A tyrosine on one strand of the YmaF family protein from Caloramator lay at the heart of the site studied here, with hydrophobic residues to one side and a run of serine, glycine and threonine to the other. The binder was a helical miniprotein of 66 residues. All structures and outcomes were computed, and nothing was measured in a laboratory.

Target sequence, possibly a single domain of the protein: MYHKHQFSGTSSYCEDHEHSYCSESTIGLNKTPHSHYLKGVTSFSNGHCHTFCITSEKDIQIPGGWHVHLYHGITDPFEGHTHNITGYTFSE

Starting binder sequence: SEEYLRIALAIYRRGKKEHPELFKRDSKLVLKNFGRAVFHSASKMGFSEEEIKEKEERLLEILENQ

This is the structural model for those sequences.
Amino acid sequence: MYHKHQFSGTSSYCEDHEHSYCSESTIGLNKTPHSHYLKGVTSFSNGHCHTFCITSEKDIQIPGGWHVHLYHGITDPFEGHTHNITGYTFSE
Amino acid sequence: SEEYLRIALAIYRRGKKEHPELFKRDSKLVLKNFGRAVFHSASKMGFSEEEIKEKEERLLEILENQ
């Protein structure tokens, strides 16, 4: 079965600002173990935004047949800085 | 009610055990964004908005004190 996860969160603080993000992972098979790519563009903050593309950790199964993924990485740089993107996807 | 909290704590603690330096570096960020994932998961389980808010607040309080 193919599926994807929504994910949202707040980036780390850097250069006295932060961004939010809200996007969807790539589509994958619901096969244990599996991972997704998480791509998106942050909100505008301090006059700019960042793109990002990170790979999630393997699925973490939840009782009831749902699962989540831990993700962690950094945004693409803009004007000499990046932000950390760290959290958990929404369950699927 | 207690089962949901226990499951959420187990998920968080597993991630921390497997990625200790990540959770140390990004402790506040992970905790904040974990709360969002827990809220979304609880909504799919059919909890009311009020129950979800209470559970999320309790979960985050417990985790912030660790």

In the starting model, the binder's Ile11, Phe23, Phe34 and Ala37 surrounded that tyrosine, the target's Tyr88. The binder's first helix lay against the target's Ile60 and Ile62, while its second helix supplied most of the remaining contacts. Each variant was made by swapping binder residues in the current lead, initially the starting design, and was compared with that lead.

## Variant 1: positions 23, 26 and 33

For this binder, Phe23His/Asp26Asn/Asn33Leu was predicted to hinder binding severely. The variant could not be placed reliably on the target. In the lead, Phe23 had rested against the target's Leu70 and Tyr88, and Asp26 had hydrogen-bonded to its Asn84 and Thr86. Asn33 had bonded to the target's Tyr21 and to the backbone of Thr10 and Thr86. A leucine side chain cannot form such bonds, and histidine is more polar than phenylalanine, so several causes were plausible.

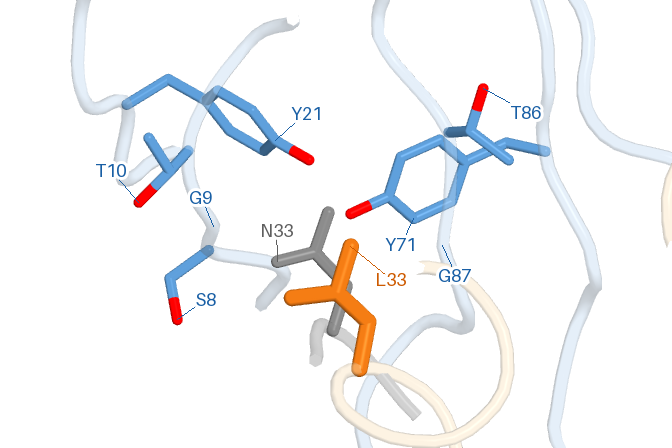
Asn33Leu near the target's Thr10, Tyr21 and Thr86, with the old side chain in gray, the new one in orange and target residues in blue. These views use one predicted model apiece and draw its polar contacts as dashes; some don't hold up in repeat predictions, and the text doesn't count them.

## Variant 2: position 45

On this prediction, Met45Asn would make binding stronger. The methionine, on the second helix, had made no consistent contact with the target, and the asparagine only grazed the target's Trp66. So faint a contact hardly explained the gain, although a small polar side chain may have suited the rim of the interface. This variant became the current lead.

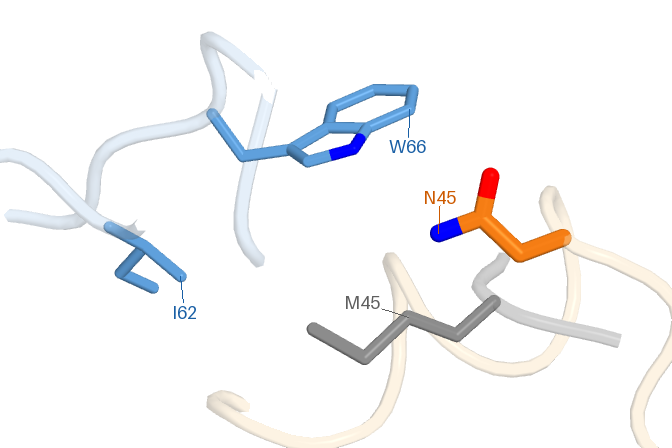
Met45Asn beside the target's Ile62 and Trp66.

## Variant 3: position 12

Tyr12Gly was predicted to weaken binding to the target greatly. Neither residue made lasting contact from this position in the first helix. Elsewhere, however, the binder's Phe23 left the target's Leu70 and Tyr88, and its Asp26 lost the hydrogen bond to Thr86. Glycine forms helices poorly and offers no side chain for packing, so the swap probably disturbed the scaffold that held those residues in place.

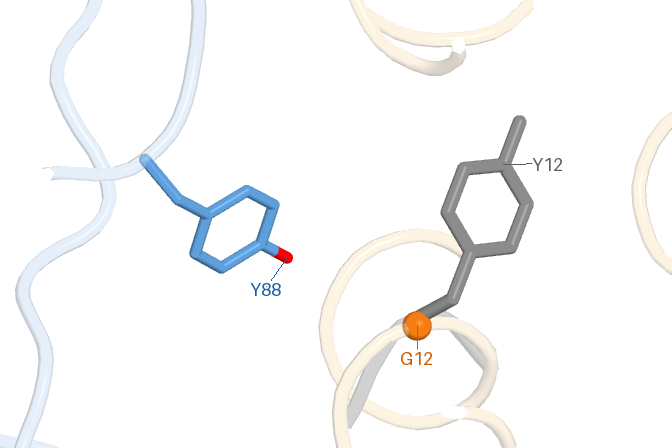
Tyr12Gly and the target's Tyr88.

## Variant 4: positions 7, 26, 32 and 43

On the matter of Ile7Tyr/Asp26Gln/Lys32Arg/Ser43Gln, predicted binding improved. Ile7 had touched the target's Pro63 in the lead, and the larger tyrosine covered both Ile62 and Pro63, a nonpolar surface well suited to a ring. Gln26 kept the hydrogen bond to the target's Thr86 but now merely leaned against Asn84. Arg32 stayed against the target's Thr10 without the lysine's hydrogen bond, and position 43 remained out of contact.

The binder's Arg14 also reached the target's Ile60, while its Arg36 gained a hydrogen bond to Ser8 and left Phe90. The improvement could not be assigned to one swap, and all four passed into the new lead.

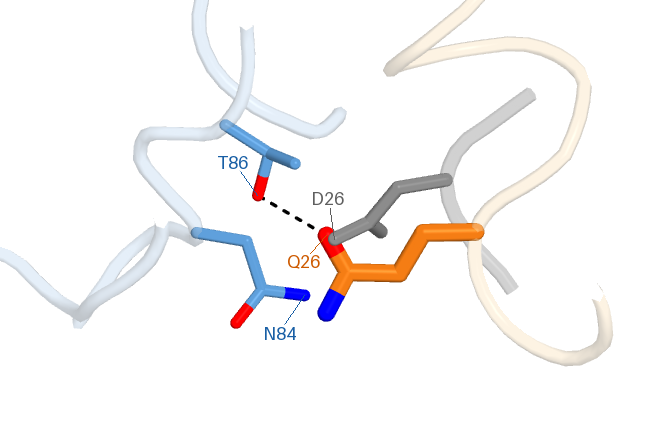
Asp26Gln beside the target's Asn84 and Thr86.

## Variant 5: positions 12, 29 and 37

Modelled engagement of the target by the Tyr12Phe/Leu29Ile/Ala37Gly variant waned sharply. Leu29 had nestled among the target's Ser11, Ser12, Asn84 and Thr86, whereas isoleucine met only Thr10. Glycine reduced Ala37's contact with the target's Tyr88 and Phe90 to a glancing one, and position 12 skimmed Tyr88 as before. The binder's Gln26 also lost its hold on Asn84 and Thr86, while its Phe34 picked up new neighbours. Isoleucine's earlier branching, or glycine's flexibility, may have reseated the second helix.

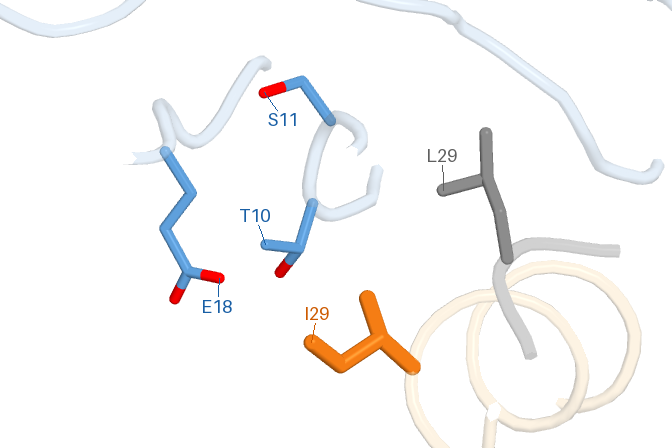
Leu29Ile near the target's Thr10, Ser11 and Glu18, with the old binder laid onto the new pose.

## Variant 6: positions 12, 22, 41 and 44

For this binder, Tyr12Lys/Leu22Ala/Ser41Ala/Lys44Gln was expected to hinder binding heavily. No dependable complex emerged. Leu22 had lain against the target's His72 and Thr86, which alanine would struggle to reach. The swaps also removed the groups behind Ser41's hydrogen bond to the target's Ser91 and Lys44's salt bridge to its Glu92, and put a charge in place of the ring at position 12. Their separate effects were unresolved.

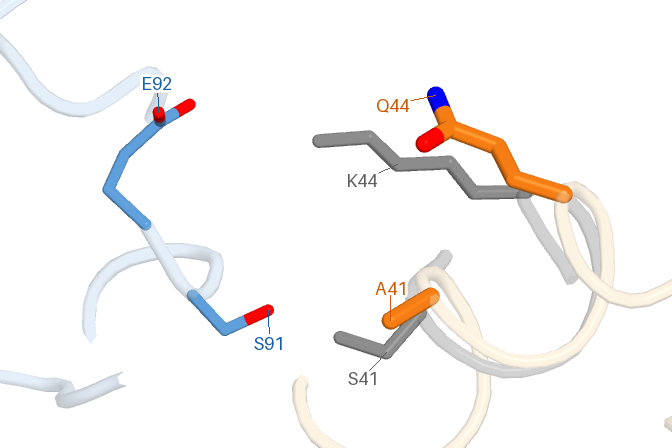
Lys44Gln and Ser41Ala near the target's Ser91 and Glu92, with the variant laid onto the earlier design's pose.

## Variant 7: positions 4, 11 and 41

On this prediction, Tyr4Phe/Ile11Val/Ser41Ala would make binding stronger. Position 4 stayed clear of the target. Valine gave up the isoleucine's contacts with the target's Ile60 and Val68, but kept Ile62 and Tyr88, including a backbone hydrogen bond to the latter. The binder's Tyr12 gained its own backbone bond to Tyr88, perhaps because the smaller valine let the helix settle closer.

Ala41 lost the serine's bond to the target's Ser91, and the binder's Lys44 lost its salt bridge to Glu92, so neither interaction appeared essential. All three swaps were carried forward as the current lead.

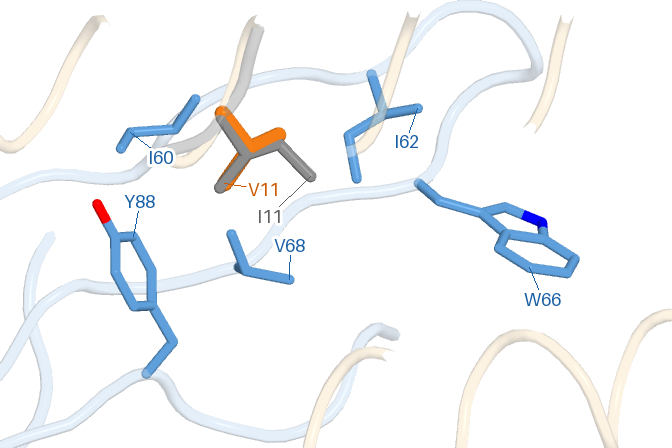
Ile11Val among the target's Ile60, Ile62, Val68 and Tyr88.

## Variant 8: position 15

Gly15Pro was computed to weaken binding to the target drastically. Gly15 had only brushed the target's Ile60, Leu70 and Tyr88, and proline made firmer contact with the last two. Yet the binder's Phe23 lost Tyr88, and its Arg14 moved away from Ile60 and Lys58. Proline lacks the amide hydrogen needed within a helix, and it probably distorted the first helix or crowded a tight space.

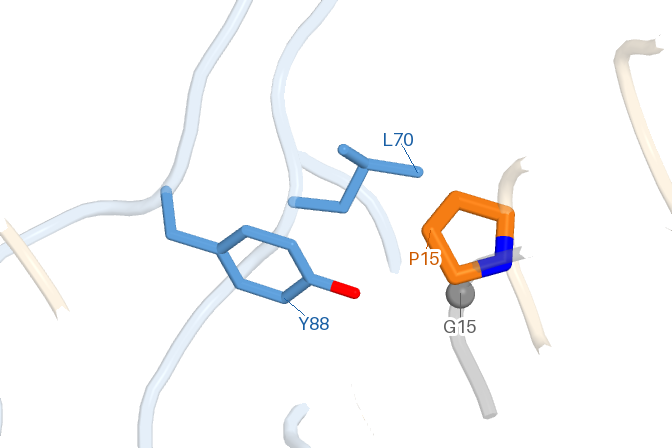
Gly15Pro beside the target's Leu70 and Tyr88.

## Variant 9: positions 12, 30 and 33

On the matter of Tyr12Gly/Val30Phe/Asn33Ser, predicted binding suffered badly. The position of the binder became uncertain. Phenylalanine may have been too bulky where Val30 had met the target's Thr86, and serine too short to reproduce Asn33's hydrogen bonds. Tyr12Gly had already been costly alone, so little could be concluded about the other swaps.

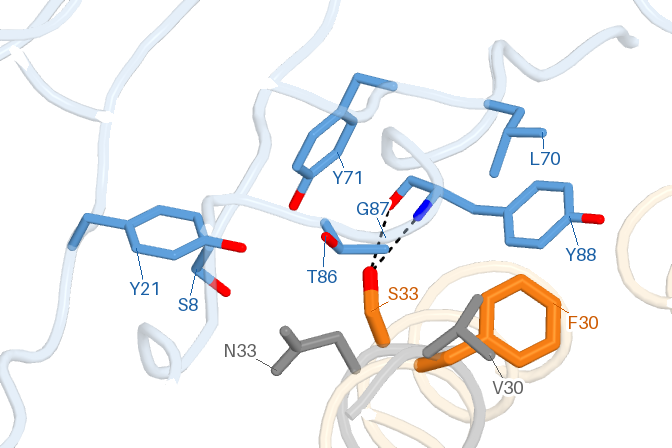
Asn33Ser and Val30Phe near the target's Tyr21, Leu70, Thr86 and Tyr88.

## Variant 10: positions 19, 29 and 30

Predicted engagement of the target by the His19Asn/Leu29Ser/Val30Asn variant fell steeply. The model offered no credible arrangement of the two chains. His19, in the binder's loop, had lain against the target's Glu57 and Leu70, while Leu29 and Val30 had together covered its Thr86. Threonine carries a methyl group as well as a hydroxyl, and the polar replacements presumably shielded it less well.

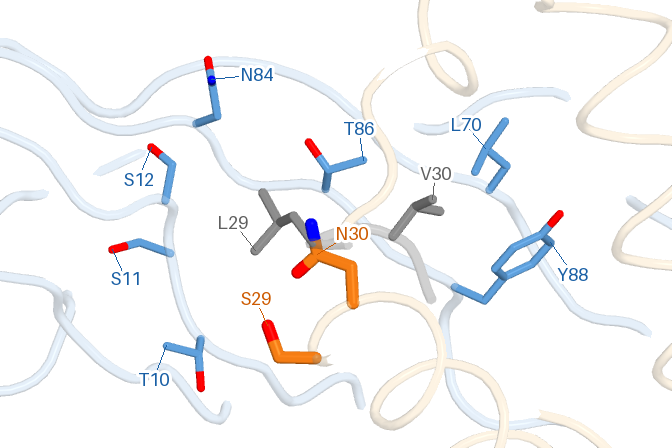
Leu29Ser and Val30Asn near the target's Ser11, Ser12, Asn84 and Thr86, with the variant laid onto the earlier design's pose.

## Variant 11: positions 29, 33 and 37

For this binder, Leu29Ala/Asn33Asp/Ala37Asp was predicted to hinder binding greatly. The variant found no well-defined position. Aspartate resembles Asn33 in shape, but its side chain cannot donate a hydrogen bond to the target's backbone carbonyls. A second negative charge replaced Ala37 close to the target's Tyr88 and Phe90, where shedding water would probably be costly, and alanine removed most of Leu29's bulk.

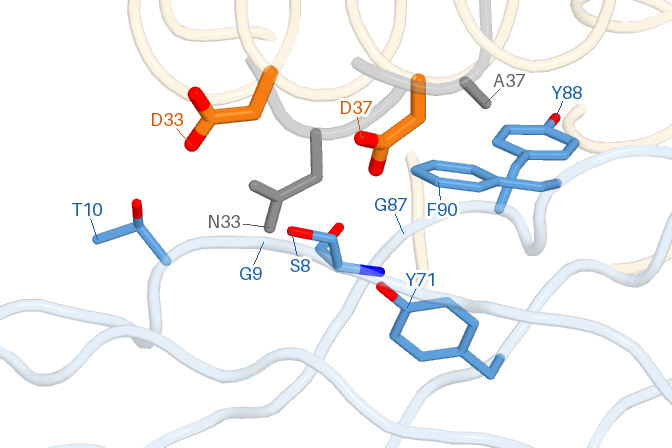
Ala37Asp and Asn33Asp near the target's Gly9, Thr10, Tyr88 and Phe90, with the variant laid onto the earlier design's pose.

## Variant 12: position 12

On this prediction, Tyr12Gly, now made alone in the current lead, would make binding far weaker. The binder's residues 11 and 12 both lost their backbone hydrogen bonds to the target's Tyr88, and its Phe23 again left Leu70. New contacts, including one between the binder's Val11 and the target's Ile60, did not compensate. Because glycine retains the backbone atoms involved, the result again suggested a structural role for the tyrosine.

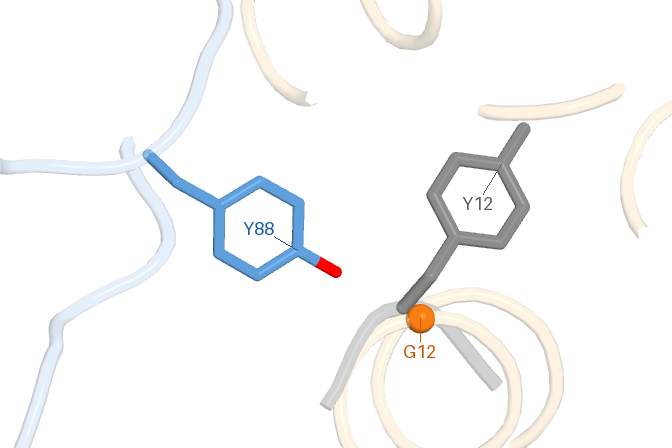
Tyr12Gly beside the target's Tyr88.

## Variant 13: positions 11, 12 and 29

Val11Tyr/Tyr12Val/Leu29Asp was expected to weaken binding to the target profoundly. Tyr11 lay against the target's Ile60 and Ile62 and hydrogen-bonded to the backbone of Gln61, but positions 11 and 12 both lost Tyr88. Asp29 abandoned the leucine's niche and scarcely reached the target's Thr10. The large ring may have displaced the first helix, although the other swaps could equally have caused the decline.

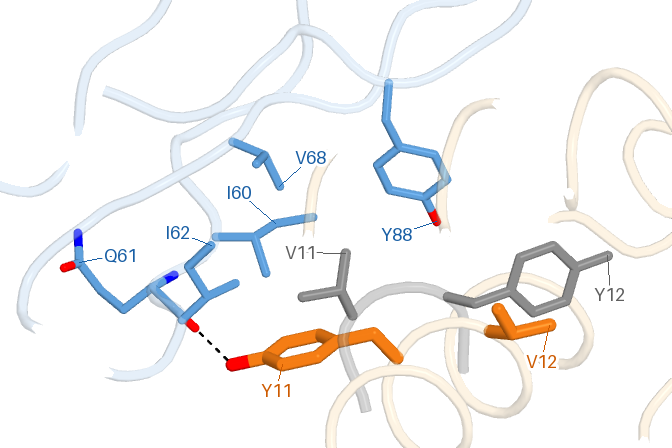
Val11Tyr and Tyr12Val near the target's Ile60, Gln61, Ile62 and Tyr88.

## Variant 14: positions 22, 29 and 33

On the matter of Leu22Val/Leu29Gln/Asn33Arg, computed binding suffered severely. No trustworthy placement was obtained. Valine shortened the side chain facing the target's His72, and glutamine brought an amide into Leu29's niche. Arginine donates hydrogen bonds readily, but was probably too long for the space Asn33 had occupied beside the target's Gly9 and Tyr21.

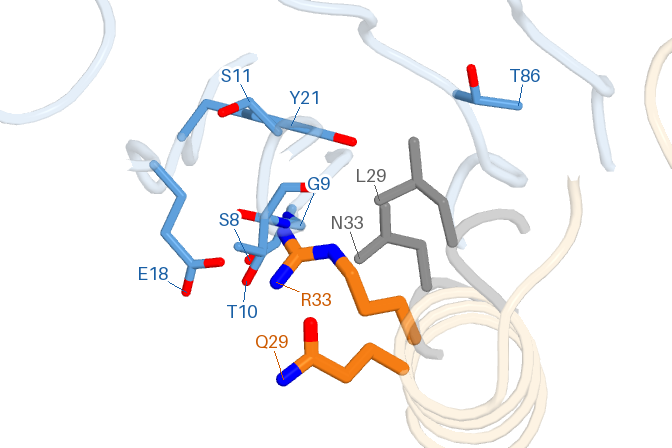
Asn33Arg and Leu29Gln near the target's Gly9, Thr10, Ser11 and Tyr21, with the variant laid onto the earlier design's pose.

## Variant 15: positions 7, 26 and 30

Modelled engagement of the target by the Tyr7Val/Gln26Asp/Val30Ile variant waned. Val7 still touched the target's Ile62 and Pro63, Asp26 kept the bond to Thr86 but lost Asn84, and Ile30 extended from Thr86 to Tyr88. The binder's Lys44 even regained its salt bridge to the target's Glu92. The contacts gave no clear explanation, but two of the swaps replaced residues introduced in variant 4, consistent with Tyr7 or Gln26 having contributed there.

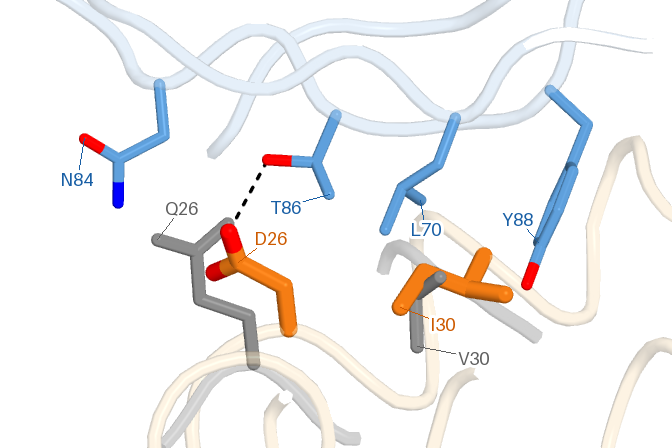
Gln26Asp and Val30Ile near the target's Asn84, Thr86 and Tyr88.

## Variant 16: positions 22, 26, 33 and 40

For this binder, Leu22Ser/Gln26Arg/Asn33Leu/His40Met was predicted to hinder binding drastically. The complex could not be modelled with confidence. Leucine again removed Asn33's hydrogen-bonding amide, while serine and arginine altered the residues next to the target's His72, Asn84 and Thr86. Methionine replaced the histidine ring that had lain against the target's Phe90. Any of these changes could have contributed.

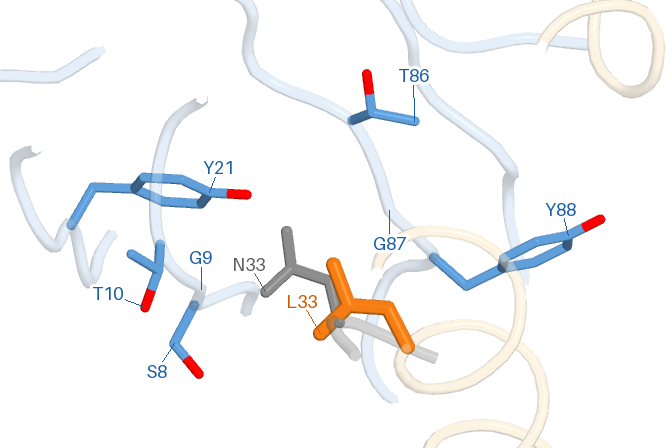
Asn33Leu near the target's Gly9, Thr10, Tyr21 and Thr86.

## Variant 17: position 34

On this prediction, Phe34Leu would make binding much weaker. Leucine still touched the target's Tyr88, as phenylalanine had, but the binder's residues 11 and 12 lost their backbone bonds to it, and Val11 shifted from the target's Ile62 to Ile60. The size and flat shape of the phenyl ring therefore seemed to help align the two helices around Tyr88, a task for which hydrophobicity alone was insufficient.

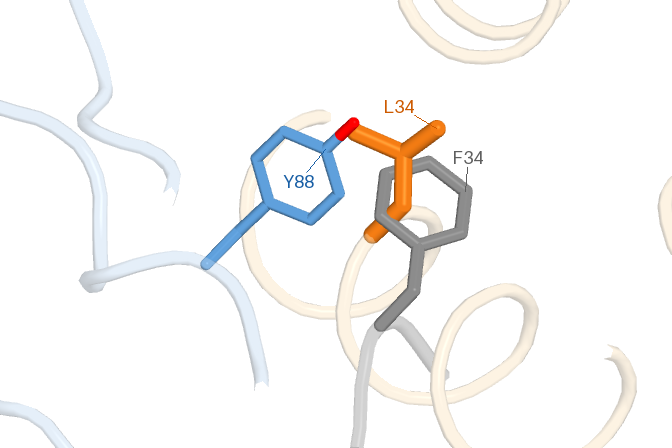
Phe34Leu against the target's Tyr88.

## Variant 18: positions 12, 14, 34 and 36

Tyr12Phe/Arg14Glu/Phe34Trp/Arg36Ala was computed to weaken binding to the target greatly. Phe12 and Trp34 preserved their predecessors' contacts with the target's Tyr88. Glu14 remained against the target's Ile60 and removed a like-charge encounter with Lys58. Ala36, however, lost the arginine's hydrogen bonds to the target's Ser8, Thr10 and Gly9 backbone, and the binder's Lys44 lost its bond to the backbone of Ser91. Removal of Arg36 was the most evident cause, though it was not tested alone.

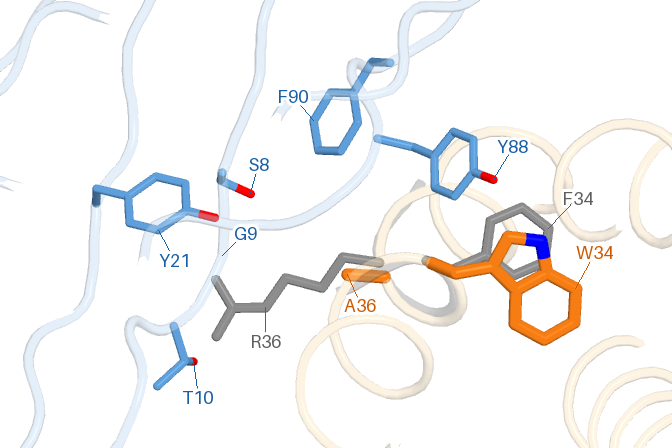
Arg36Ala and Phe34Trp near the target's Ser8, Gly9, Thr10 and Tyr88.

## The resulting design

Variant 7 remained the best design, with a confidently modelled interface and predicted binding far above that of the start. It carried Tyr4Phe/Ile7Tyr/Ile11Val/Asp26Gln/Lys32Arg/Ser41Ala/Ser43Gln/Met45Asn. In its model, the binder's Arg32 also formed a salt bridge with the target's Glu18, and Asn45 rested against Trp66.

Final binder sequence: SEEFLRYALAVYRRGKKEHPELFKRQSKLVLRNFGRAVFHAAQKNGFSEEEIKEKEERLLEILENQ

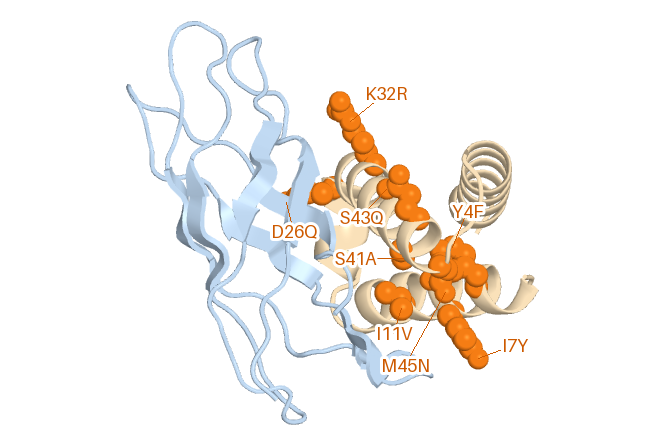
The whole final complex, with the target in pale blue, the binder in pale orange and side chains that differ from the start as orange spheres.

## What the target asked of a binder

The predictions favored a close fit around the target's Tyr88, provided by the binder's Phe23, Phe34 and a compact aliphatic residue at position 11. Single swaps gave the firmest evidence, supporting phenylalanine over leucine at binder position 34, tyrosine over glycine at 12, glycine over proline at 15 and asparagine over methionine at 45.

Combined swaps suggested the rest. The binder's Asn33 and Arg36 supplied hydrogen bonds to the target's strand from Ser8 to Thr10, while its Leu22, Leu29 and Val30 provided nonpolar cover around Thr86. Every variant that altered binder position 29 or 33 was predicted to bind far more weakly. Tyrosine at binder position 7 and glutamine at 26 accompanied a gain, whereas polar contacts with the target's Ser91 and Glu92 side chains appeared dispensable.

The predictions argued against putting new glycines or prolines in the helices, or charges at binder positions 29, 33 and 37. They also gave little reward for an added contact when it came with the loss of the surrounding hold on the target's Tyr88.